# Reading a Nanobody Interface: Designing Against a Small Helical Domain

## The starting design and how it sits

The target is a DUF3562 domain-containing protein from *Georgenia yuyongxinii*, and the binder is a nanobody, a single antibody domain that reaches its target mainly through three loops: CDR1, CDR2 and CDR3. Nothing here has been measured at the bench: the structures and the outcomes alike are computed.

Target sequence: MASRADELHQLDMIIERLAGAHAGTPREHIVATVHAAYARFDASPVRDFVPMLVERAVRRQLGSPVAQAS

Starting binder sequence: QVKLQESGGGLVQPGGSLRLSCASSVPISSLLGMGWYRQAPGKQRELVAGIADGGQTAYADSVKGRFTISRDDAKNTVFLQMNSLTTEDTAVYYCNALLELGGIYYLYWGQGTQVTVSS

A model of the two together, with the target as the first chain:
Amino acid sequence: MASRADELHQLDMIIERLAGAHAGTPREHIVATVHAAYARFDASPVRDFVPMLVERAVRRQLGSPVAQAS
Amino acid sequence: QVKLQESGGGLVQPGGSLRLSCASSVPISSLLGMGWYRQAPGKQRELVAGIADGGQTAYADSVKGRFTISRDDAKNTVFLQMNSLTTEDTAVYYCNALLELGGIYYLYWGQGTQVTVSS
């Protein structure tokens, strides 16, 4: 069974993906939003789903990625 | 009450492919997430793949690159495409679903479908 340490490692990878997709959003805001979402799923009976549900929740909160002007 | 019915299991040779289906008695858009687990004889049930209602996925390391989870909301069905099968993939595959209503989580399991990979 995956540990809470494994879940937190997956959150770090989620943060990197979201930072790449949301270049106009401060990284600190993304980090805070991810950890707030993680806390909301503390009672989930399916821990294997928690990282993907965190990403789902944060993407809904941040909205669609803004295309980078280049 | 959410009822889940798996189908698509069977006997396949190593290197072969199978596609599992999990039909839901309720719209899958109303479910927080769905997934596939498997249990081989003498082993614990383990995650294979999961998919959230927004399309985010998770995979076990042992199946990454070979298996693909997908959903069809119109058919109320989640699929597991299994490619490059090996004998280590032999197991009963279970569909599950997570529902959240009013802050309370409900977890549902299907009956399972047997996948046997044998030369």

Residues are numbered sequentially along each chain, not by an antibody scheme.

The modelled site on the target combines a loop, running through A43, S44, P45, V46 and D48, with helical residues including F41, F49, M52, L53 and R56. It therefore offers oily surface next to positive charge. In the starting design, the binder's CDR3 covers the loop side: L98 rests against the target's P45 and F49, Y105 against A43, S44 and P45, and L107 against V46. The binder's CDR2 lies over the helix, with A52 and A58 touching the target's M52, D53 forming a salt bridge with R56, and Q56 lying against E55 and R56. CDR1 contributes L32, which meets the target's L53. Two framework residues also take part: Y37 hydrogen-bonds to the target's D48, and L47 packs beside it.

## Where the three loops meet F49 and M52

The opening mutant combines G35->Y, G50->L and L98->M, all in the binder. It is a much poorer predicted binder than the starting design, which stays in place. Before the change, the binder's G35 and G50 only graze the target's F49, with G50 also brushing M52, while L98 makes fuller contact with P45 and F49. The mutant has no reliably modelled placement, so its new contacts cannot be read. One plausible reason is size: tyrosine and leucine are far bulkier than the glycines they replace, at positions already close to the target.

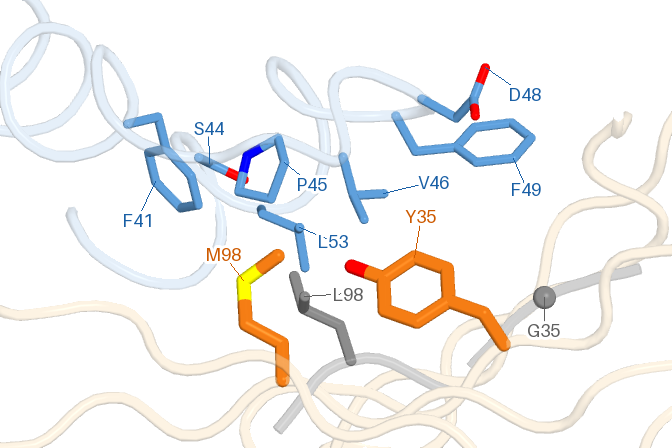
Close-up of G35->Y and L98->M, with the old side chains in gray, the new ones in orange and the target's F41, P45, V46, F49 and L53 among the residues in blue. Each close-up shows one of several predicted models, with close polar atoms joined by dashes; the discussion ignores those that don't recur across predictions.

The next mutant carries G33->A, A52->L, G54->D and Q56->A. It is a better predicted binder than the starting design and becomes the best design so far. The binder's L52 keeps the contacts with the target's M52 and R56 and adds L53, while A33 now packs on F49. D54 forms a salt bridge with the target's R60, where G54 merely brushed R56. Against this, A56 gives up the glutamine's contacts with E55 and R56. The gain probably reflects more oily contact and a new pairing of opposite charges, but the four mutations arrive together and cannot be ranked.

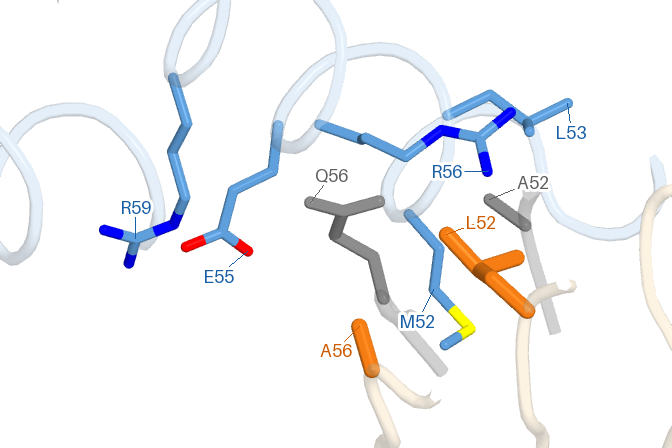
Close-up of A52->L and Q56->A in the binder beside the target's M52, L53, E55 and R56.

From this new reference, a mutant takes I51->F, D53->G, N96->E and Y105->D. It is predicted to weaken binding severely, so it is set aside. In the best design so far, the binder's D53 holds its salt bridge with the target's R56, N96 packs on F49, Y105 lies against F41 and V46, and I51 lightly touches M52. None of the replacements can be placed with confidence. Glycine cannot supply the charge that D53 offers R56, and the acidic E96 and D105 probably sit poorly against oily neighbors.

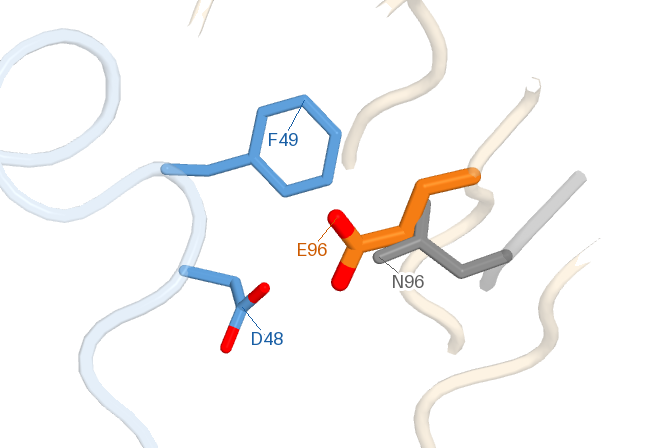
Close-up of N96->E in the binder near the target's D48 and F49.

## CDR3 over the V46 and D48 stretch

Here the mutations are L32->G, A56->V and L107->A. Together they are computed to be strongly unfavorable, and the best design so far is kept. The binder's L32 had been resting on the target's L53, and L107 on V46 and D48; A56 had only a faint contact with M52. The model gives no dependable arrangement for the mutant. Two leucines shrink at once, so a loss of oily surface is a reasonable explanation, though the trial does not separate one from the other.

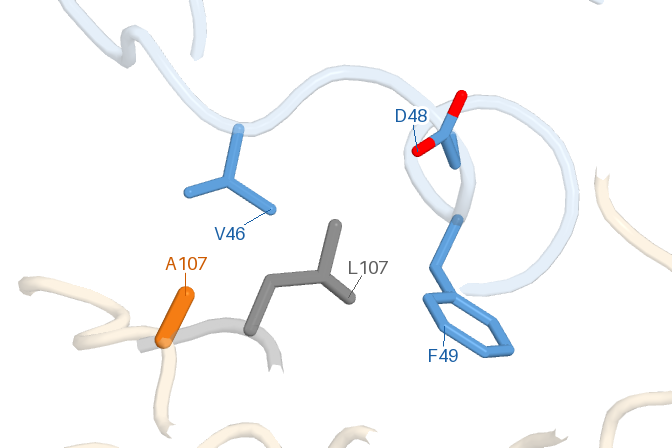
Close-up of L107->A in the binder beside the target's V46, D48 and F49.

A related mutant joins T57->S, A58->V and L107->S. It is expected to hurt binding, by a plain rather than a drastic margin, and is not carried forward. This time the interface can be read. The binder's V58 still packs on the target's M52, and S57 touches it as lightly as T57 did. S107, however, meets P45 instead of V46 and D48. Elsewhere, D54 loses its salt bridge with R60 and N96 its contact with F49, while Y37 and L47 gain packing on D48. Serine is smaller and more polar than leucine, which probably makes it a weaker partner for this oily stretch.

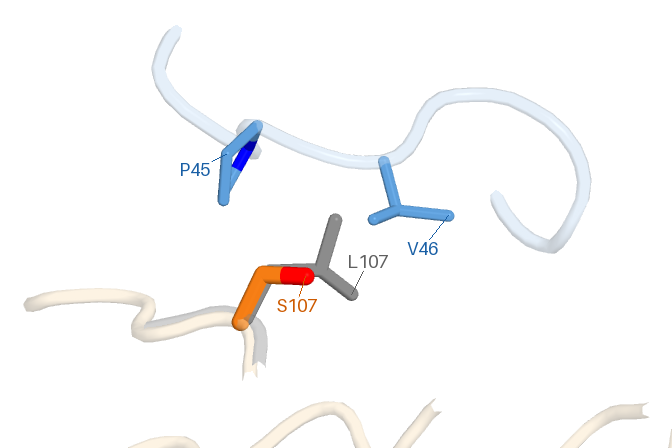
Close-up of L107->S, with the old binder laid onto the new pose, near the target's P45 and V46.

## CDR2 along M52, R56 and R60

The mutant D54->N/A56->S/A58->H is a poorer predicted binder, and the best design so far remains the reference. The binder's H58 stays packed on the target's M52 and even gains a hydrogen bond to Q10. S56 changes little, still just touching M52. N54, by contrast, only brushes R56, and the salt bridge with R60 is gone. Asparagine has no charge to offer an arginine, so this loss may outweigh the new hydrogen bond.

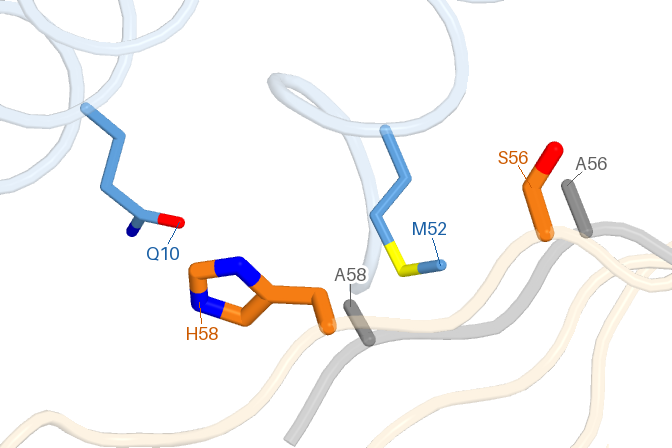
Close-up of A56->S and A58->H in the binder with the target's Q10 and M52.

Next come A33->M, I51->S, A58->F and N96->R. The mutant is predicted to bind far less well and is dropped. The positions involved surround two target residues: the binder's A33 and N96 pack on F49, while A58 packs on M52 and I51 grazes it. No trustworthy pose emerges after the change. Methionine, phenylalanine and arginine are all much larger than the residues they replace, so crowding is a fair suspicion, although the contacts cannot confirm it.

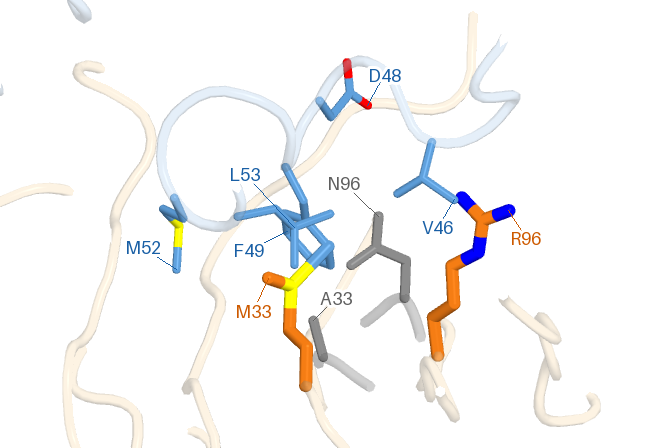
Close-up of A33->M and N96->R in the binder near the target's V46, D48, F49, M52 and L53.

Another mutant brings D54->S, N96->V, L98->E and Y105->P. It is computed to be far less favorable than the best design so far, which is retained. That design uses the binder's D54 to pair with the target's R60, N96 and L98 to cover F49, and Y105 to pack on F41 and V46. The mutant's own contacts are too uncertain to describe. Serine removes the charge facing R60, and glutamate puts a charge where leucine met an aromatic ring; either could contribute.

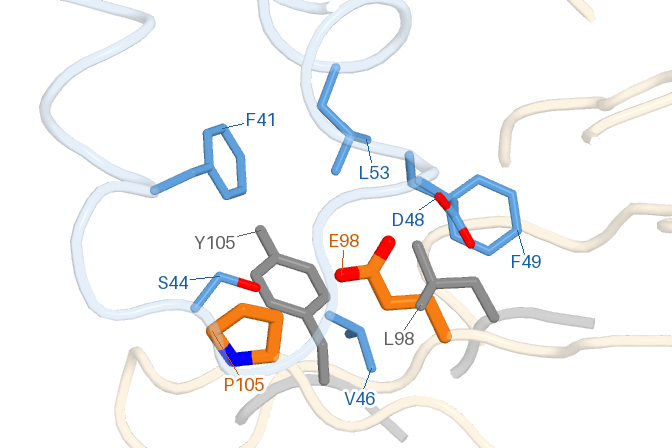
Close-up of L98->E and Y105->P in the binder around the target's F41, V46, F49 and L53.

The mutations L52->F, D53->Q, D54->T and L98->K are made together. They are expected to hurt binding greatly, and the reference does not change. Both CDR2 acids disappear here: D53, which pairs with the target's R56, and D54, which pairs with R60. The binder's L52 had spanned M52, L53 and R56, and L98 had packed on F49. The predicted complex loses its definition. Removing two negative charges beside two arginines is probably costly, but the changes at 52 and 98 are not ruled out as causes.

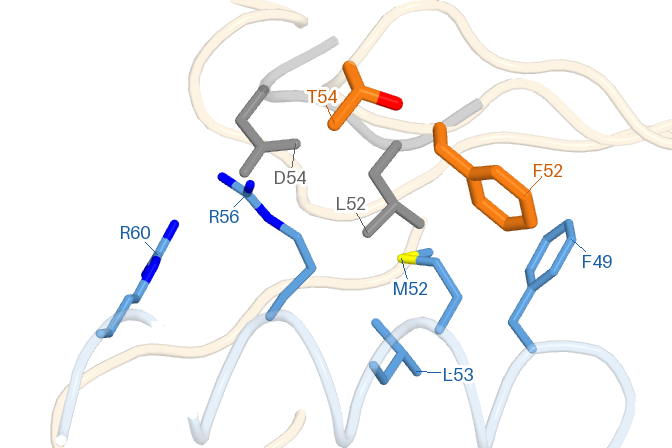
Close-up of L52->F and D54->T in the binder beside the target's M52, L53, R56 and R60.

A gentler-looking set is M34->S, L52->M and D53->N. This mutant, too, is a poorer predicted binder, though not drastically so, and it is not kept. The binder's M52 preserves every contact that L52 made with the target's M52, L53 and R56, and S34 touches F49 as faintly as M34 did. N53 keeps hold of R56, but through a hydrogen bond instead of a salt bridge. D54 also loses its link to R60, while Y105 picks up L53. The weaker charge pairing probably matters more than the conserved oily contacts.

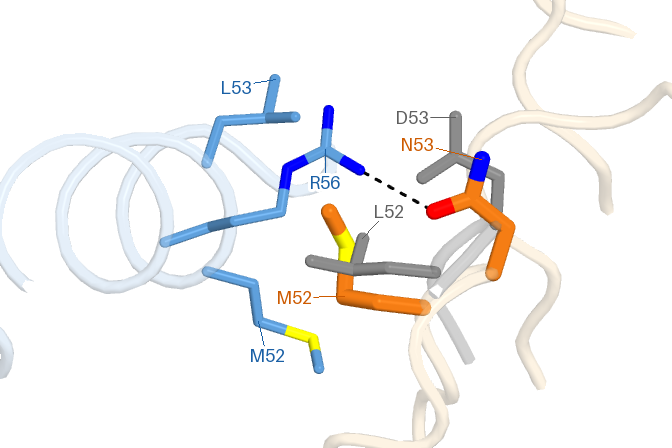
Close-up of L52->M and D53->N in the binder with the target's M52, L53 and R56.

## The close-packed positions near F49

The mutant G35->L/T57->N/A58->G is predicted to weaken binding by a large margin, leaving the best design so far in place. The binder's G35 barely reaches the target's F49, T57 barely reaches M52, and A58 packs on M52. Once mutated, the complex has no pose worth interpreting. L35 adds bulk in a tight spot and G58 removes a side chain that had touched M52, so either change may contribute.

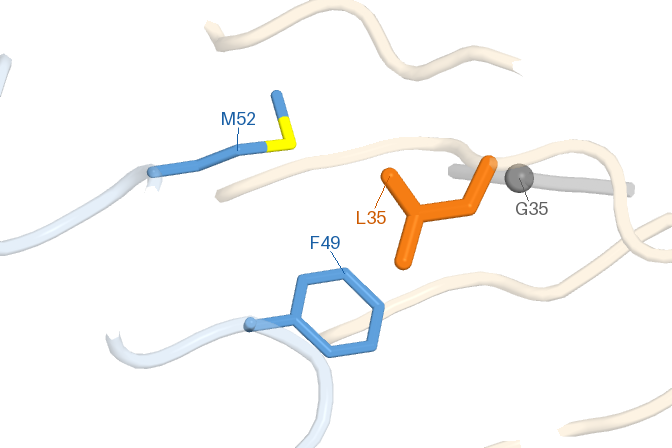
Close-up of G35->L in the binder near the target's F49 and M52.

With D54->I, T57->D and L107->F, the outcome is again a far poorer predicted binder, and the mutant is discarded. In the reference, the binder's D54 pairs with the target's R60, L107 packs on V46 and D48, and T57 skims M52. The model does not settle on a credible interface. Isoleucine cannot replace the charge of D54, which is the simplest likely reason; what F107 or D57 does alone remains unknown.

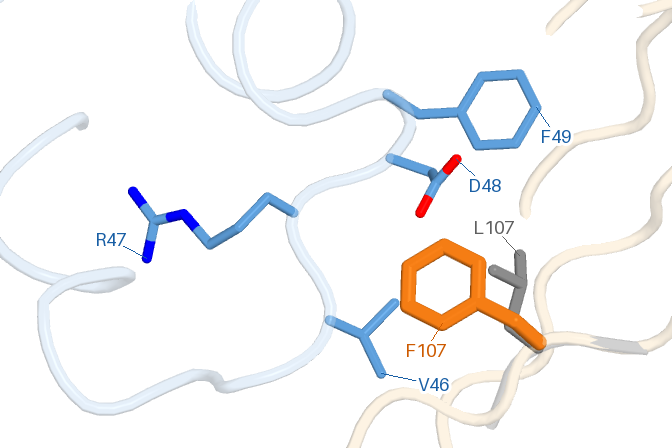
Close-up of L107->F, laid onto the earlier design's pose, beside the target's V46, R47, D48 and F49.

The next mutant contains A33->D, M34->L and Y105->N. It is computed to be strongly unfavorable and goes no further. The binder's A33 packs on the target's F49, M34 lightly touches the same residue, and Y105 lies on F41 and V46. The new side chains have no reliable positions. D33 places a charge next to an aromatic residue, and N105 gives up an aromatic ring, so poorer oily contact is the likely theme.

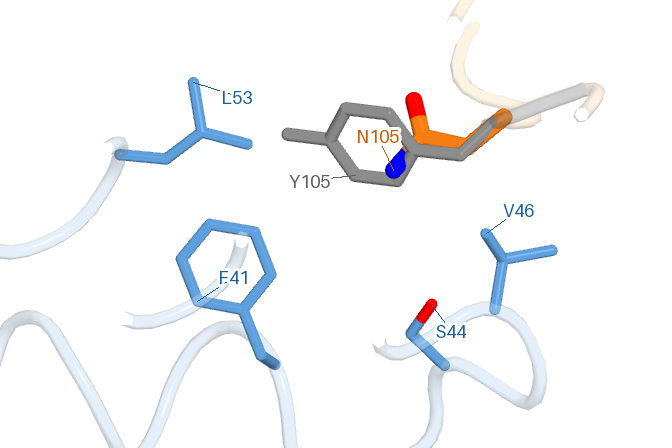
Close-up of Y105->N, laid onto the earlier design's pose, near the target's F41, S44, V46 and L53.

Four mutations follow: A33->R, G35->L, I51->Y and D54->P. Binding is predicted to suffer heavily, and the reference stands. The binder's A33 contacts the target's F49, with G35 just reaching it; I51 skims M52, and D54 bridges to R60. The mutant cannot be docked convincingly in the model. Three residues become larger while proline removes an acidic group, so both crowding and lost charge pairing are plausible.

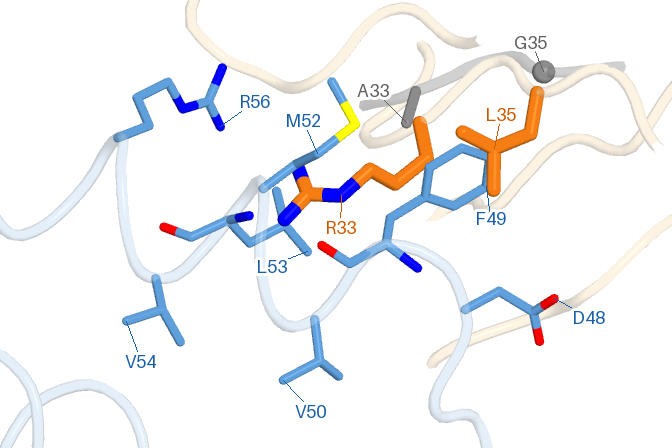
Close-up of A33->R and G35->L, laid onto the earlier design's pose, around the target's F49, M52 and L53.

The mutant G50->M/L52->H/L98->V is another much poorer predicted binder, and it is not adopted. Originally, the binder's G50 makes slight contact with the target's F49 and M52, L52 covers M52, L53 and R56, and L98 packs on F49. No firm contacts can be assigned afterward. Histidine is more polar than leucine and probably suits the M52 and L53 surface less well, while M50 adds bulk where there was none.

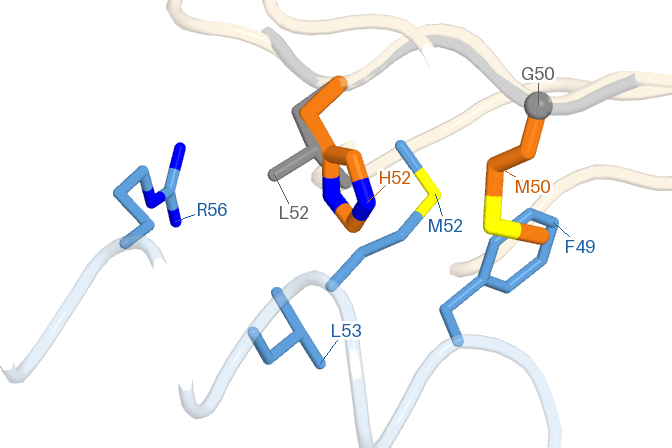
Close-up of G50->M and L52->H, laid onto the earlier design's pose, near the target's F49, M52, L53 and R56.

A further mutant gathers G35->K, L52->W, D53->A and N96->S. It is expected to bind far less well, so the best design so far survives unchanged. The binder's D53 had supplied the salt bridge to the target's R56, L52 had packed on M52, L53 and R56, and N96 had packed on F49, which G35 also grazed. The resulting pose is not dependable. Alanine cannot pair with R56, and K35 brings a charge close to F49; both are likely handicaps.

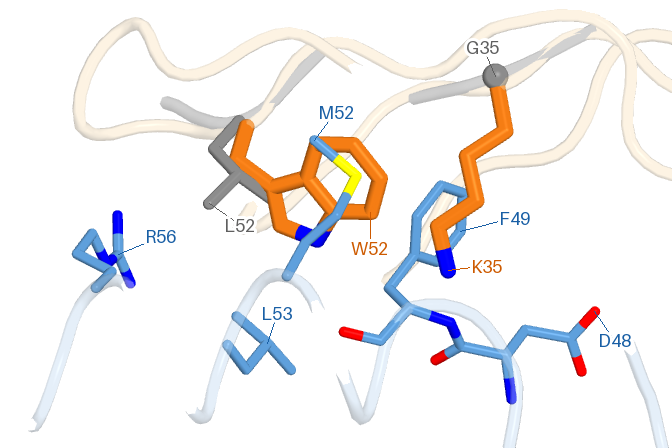
Close-up of G35->K and L52->W, laid onto the earlier design's pose, beside the target's F49, M52, L53 and R56.

## CDR3 from F41 to V46

Now the mutations are S30->I, A58->I and Y105->F. This mutant is predicted to strengthen binding and becomes the best design so far. The binder's F105 keeps the target's F41 and packs on A43, S44 and P45, though no longer on V46. I58 remains on M52, and residue 30 has no steady target contact before or after. L98 trades F49 for P45, Y37 and L47 gain packing on D48, and D54 loses its R60 salt bridge. The benefit probably comes from more oily contact, shared between positions 58 and 105 in a way the trial cannot divide.

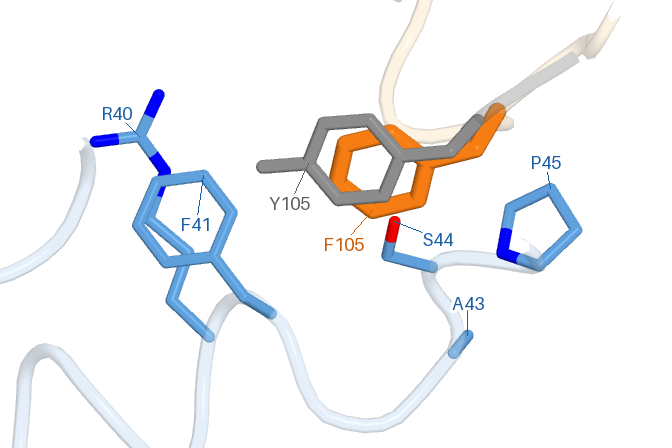
Close-up of Y105->F, with the old binder laid onto the new pose, among the target's R40, F41, A43, S44 and P45.

From this updated design, a mutant combines L52->T, D53->N and L107->W. It is a poorer predicted binder, so the design with I30, I58 and F105 is kept. The binder's W107 looks rewarding by itself: it holds the target's P45 and V46, adds F49 and hydrogen-bonds to S44. But T52 retains only M52, losing L53 and R56, and N53 replaces a salt bridge to R56 with a hydrogen bond. L98 also loses P45 and V46. Weaker contacts in CDR2 probably offset what the tryptophan gains.

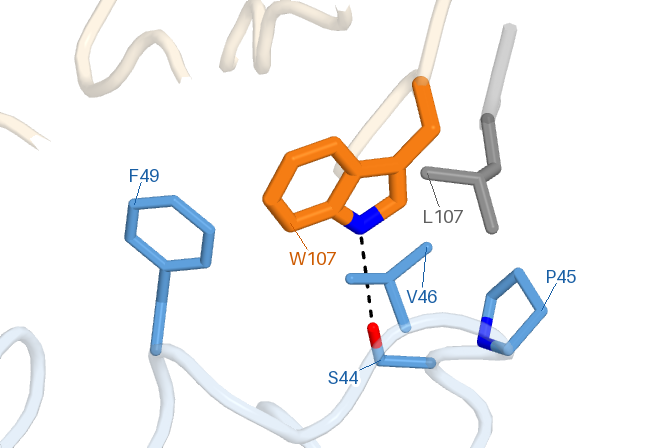
Close-up of L107->W in the binder with the target's S44, P45, V46 and F49.

## The assembled interface

The overall best is the design carrying G33->A, A52->L, G54->D, Q56->A, S30->I, A58->I and Y105->F. It is a far better predicted binder than the starting design, although its modelled interface earns only moderate confidence.

Final binder sequence: QVKLQESGGGLVQPGGSLRLSCASSVPISILLAMGWYRQAPGKQRELVAGILDDGATIYADSVKGRFTISRDDAKNTVFLQMNSLTTEDTAVYYCNALLELGGIFYLYWGQGTQVTVSS

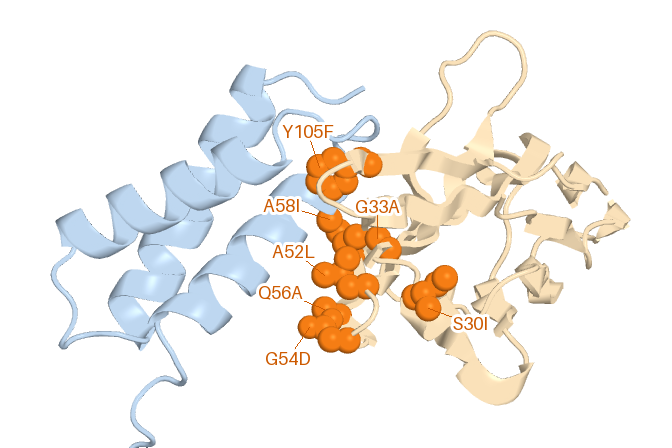
The whole final complex, with the target in pale blue, the binder in pale orange and the side chains that differ from the start shown as orange spheres.

## What this target wants from a binder

The predictions favor an oily surface flanked by acids. In CDR2, L52 spans the target's M52, L53 and R56. Phenylalanine, methionine, histidine, tryptophan and threonine there all occur in poorer predicted binders, always alongside other mutations. At 58, isoleucine belongs to the best design; valine, histidine, phenylalanine and glycine do not fare well in their combinations.

Keep acids at 53 and 54, facing the target's arginines. Every mutant that removes either is predicted to be poorer. Asparagine at 53 can still hydrogen-bond to R56, but that has not been enough in its two combinations. The partner of D54 is flexible: in the final model it pairs with R56 rather than R60. The binder's E100 adds a salt bridge with the target's R40.

In CDR3, the predictions favor leucine at 98 and 107 and an aromatic residue at 105, with phenylalanine in the best design. Aspartate, asparagine and proline at 105 all appear in much poorer mutants. Tryptophan at 107 makes good contacts, so its own merit remains open.

Near the target's F49, small residues are the safer choice: alanine at 33 and glycine at 35 and 50. Larger or charged replacements there coincide with large predicted losses, though never in isolation. The framework's Y37 and L47, which meet the target's D48, are never mutated, so they are best left alone and regarded as untested.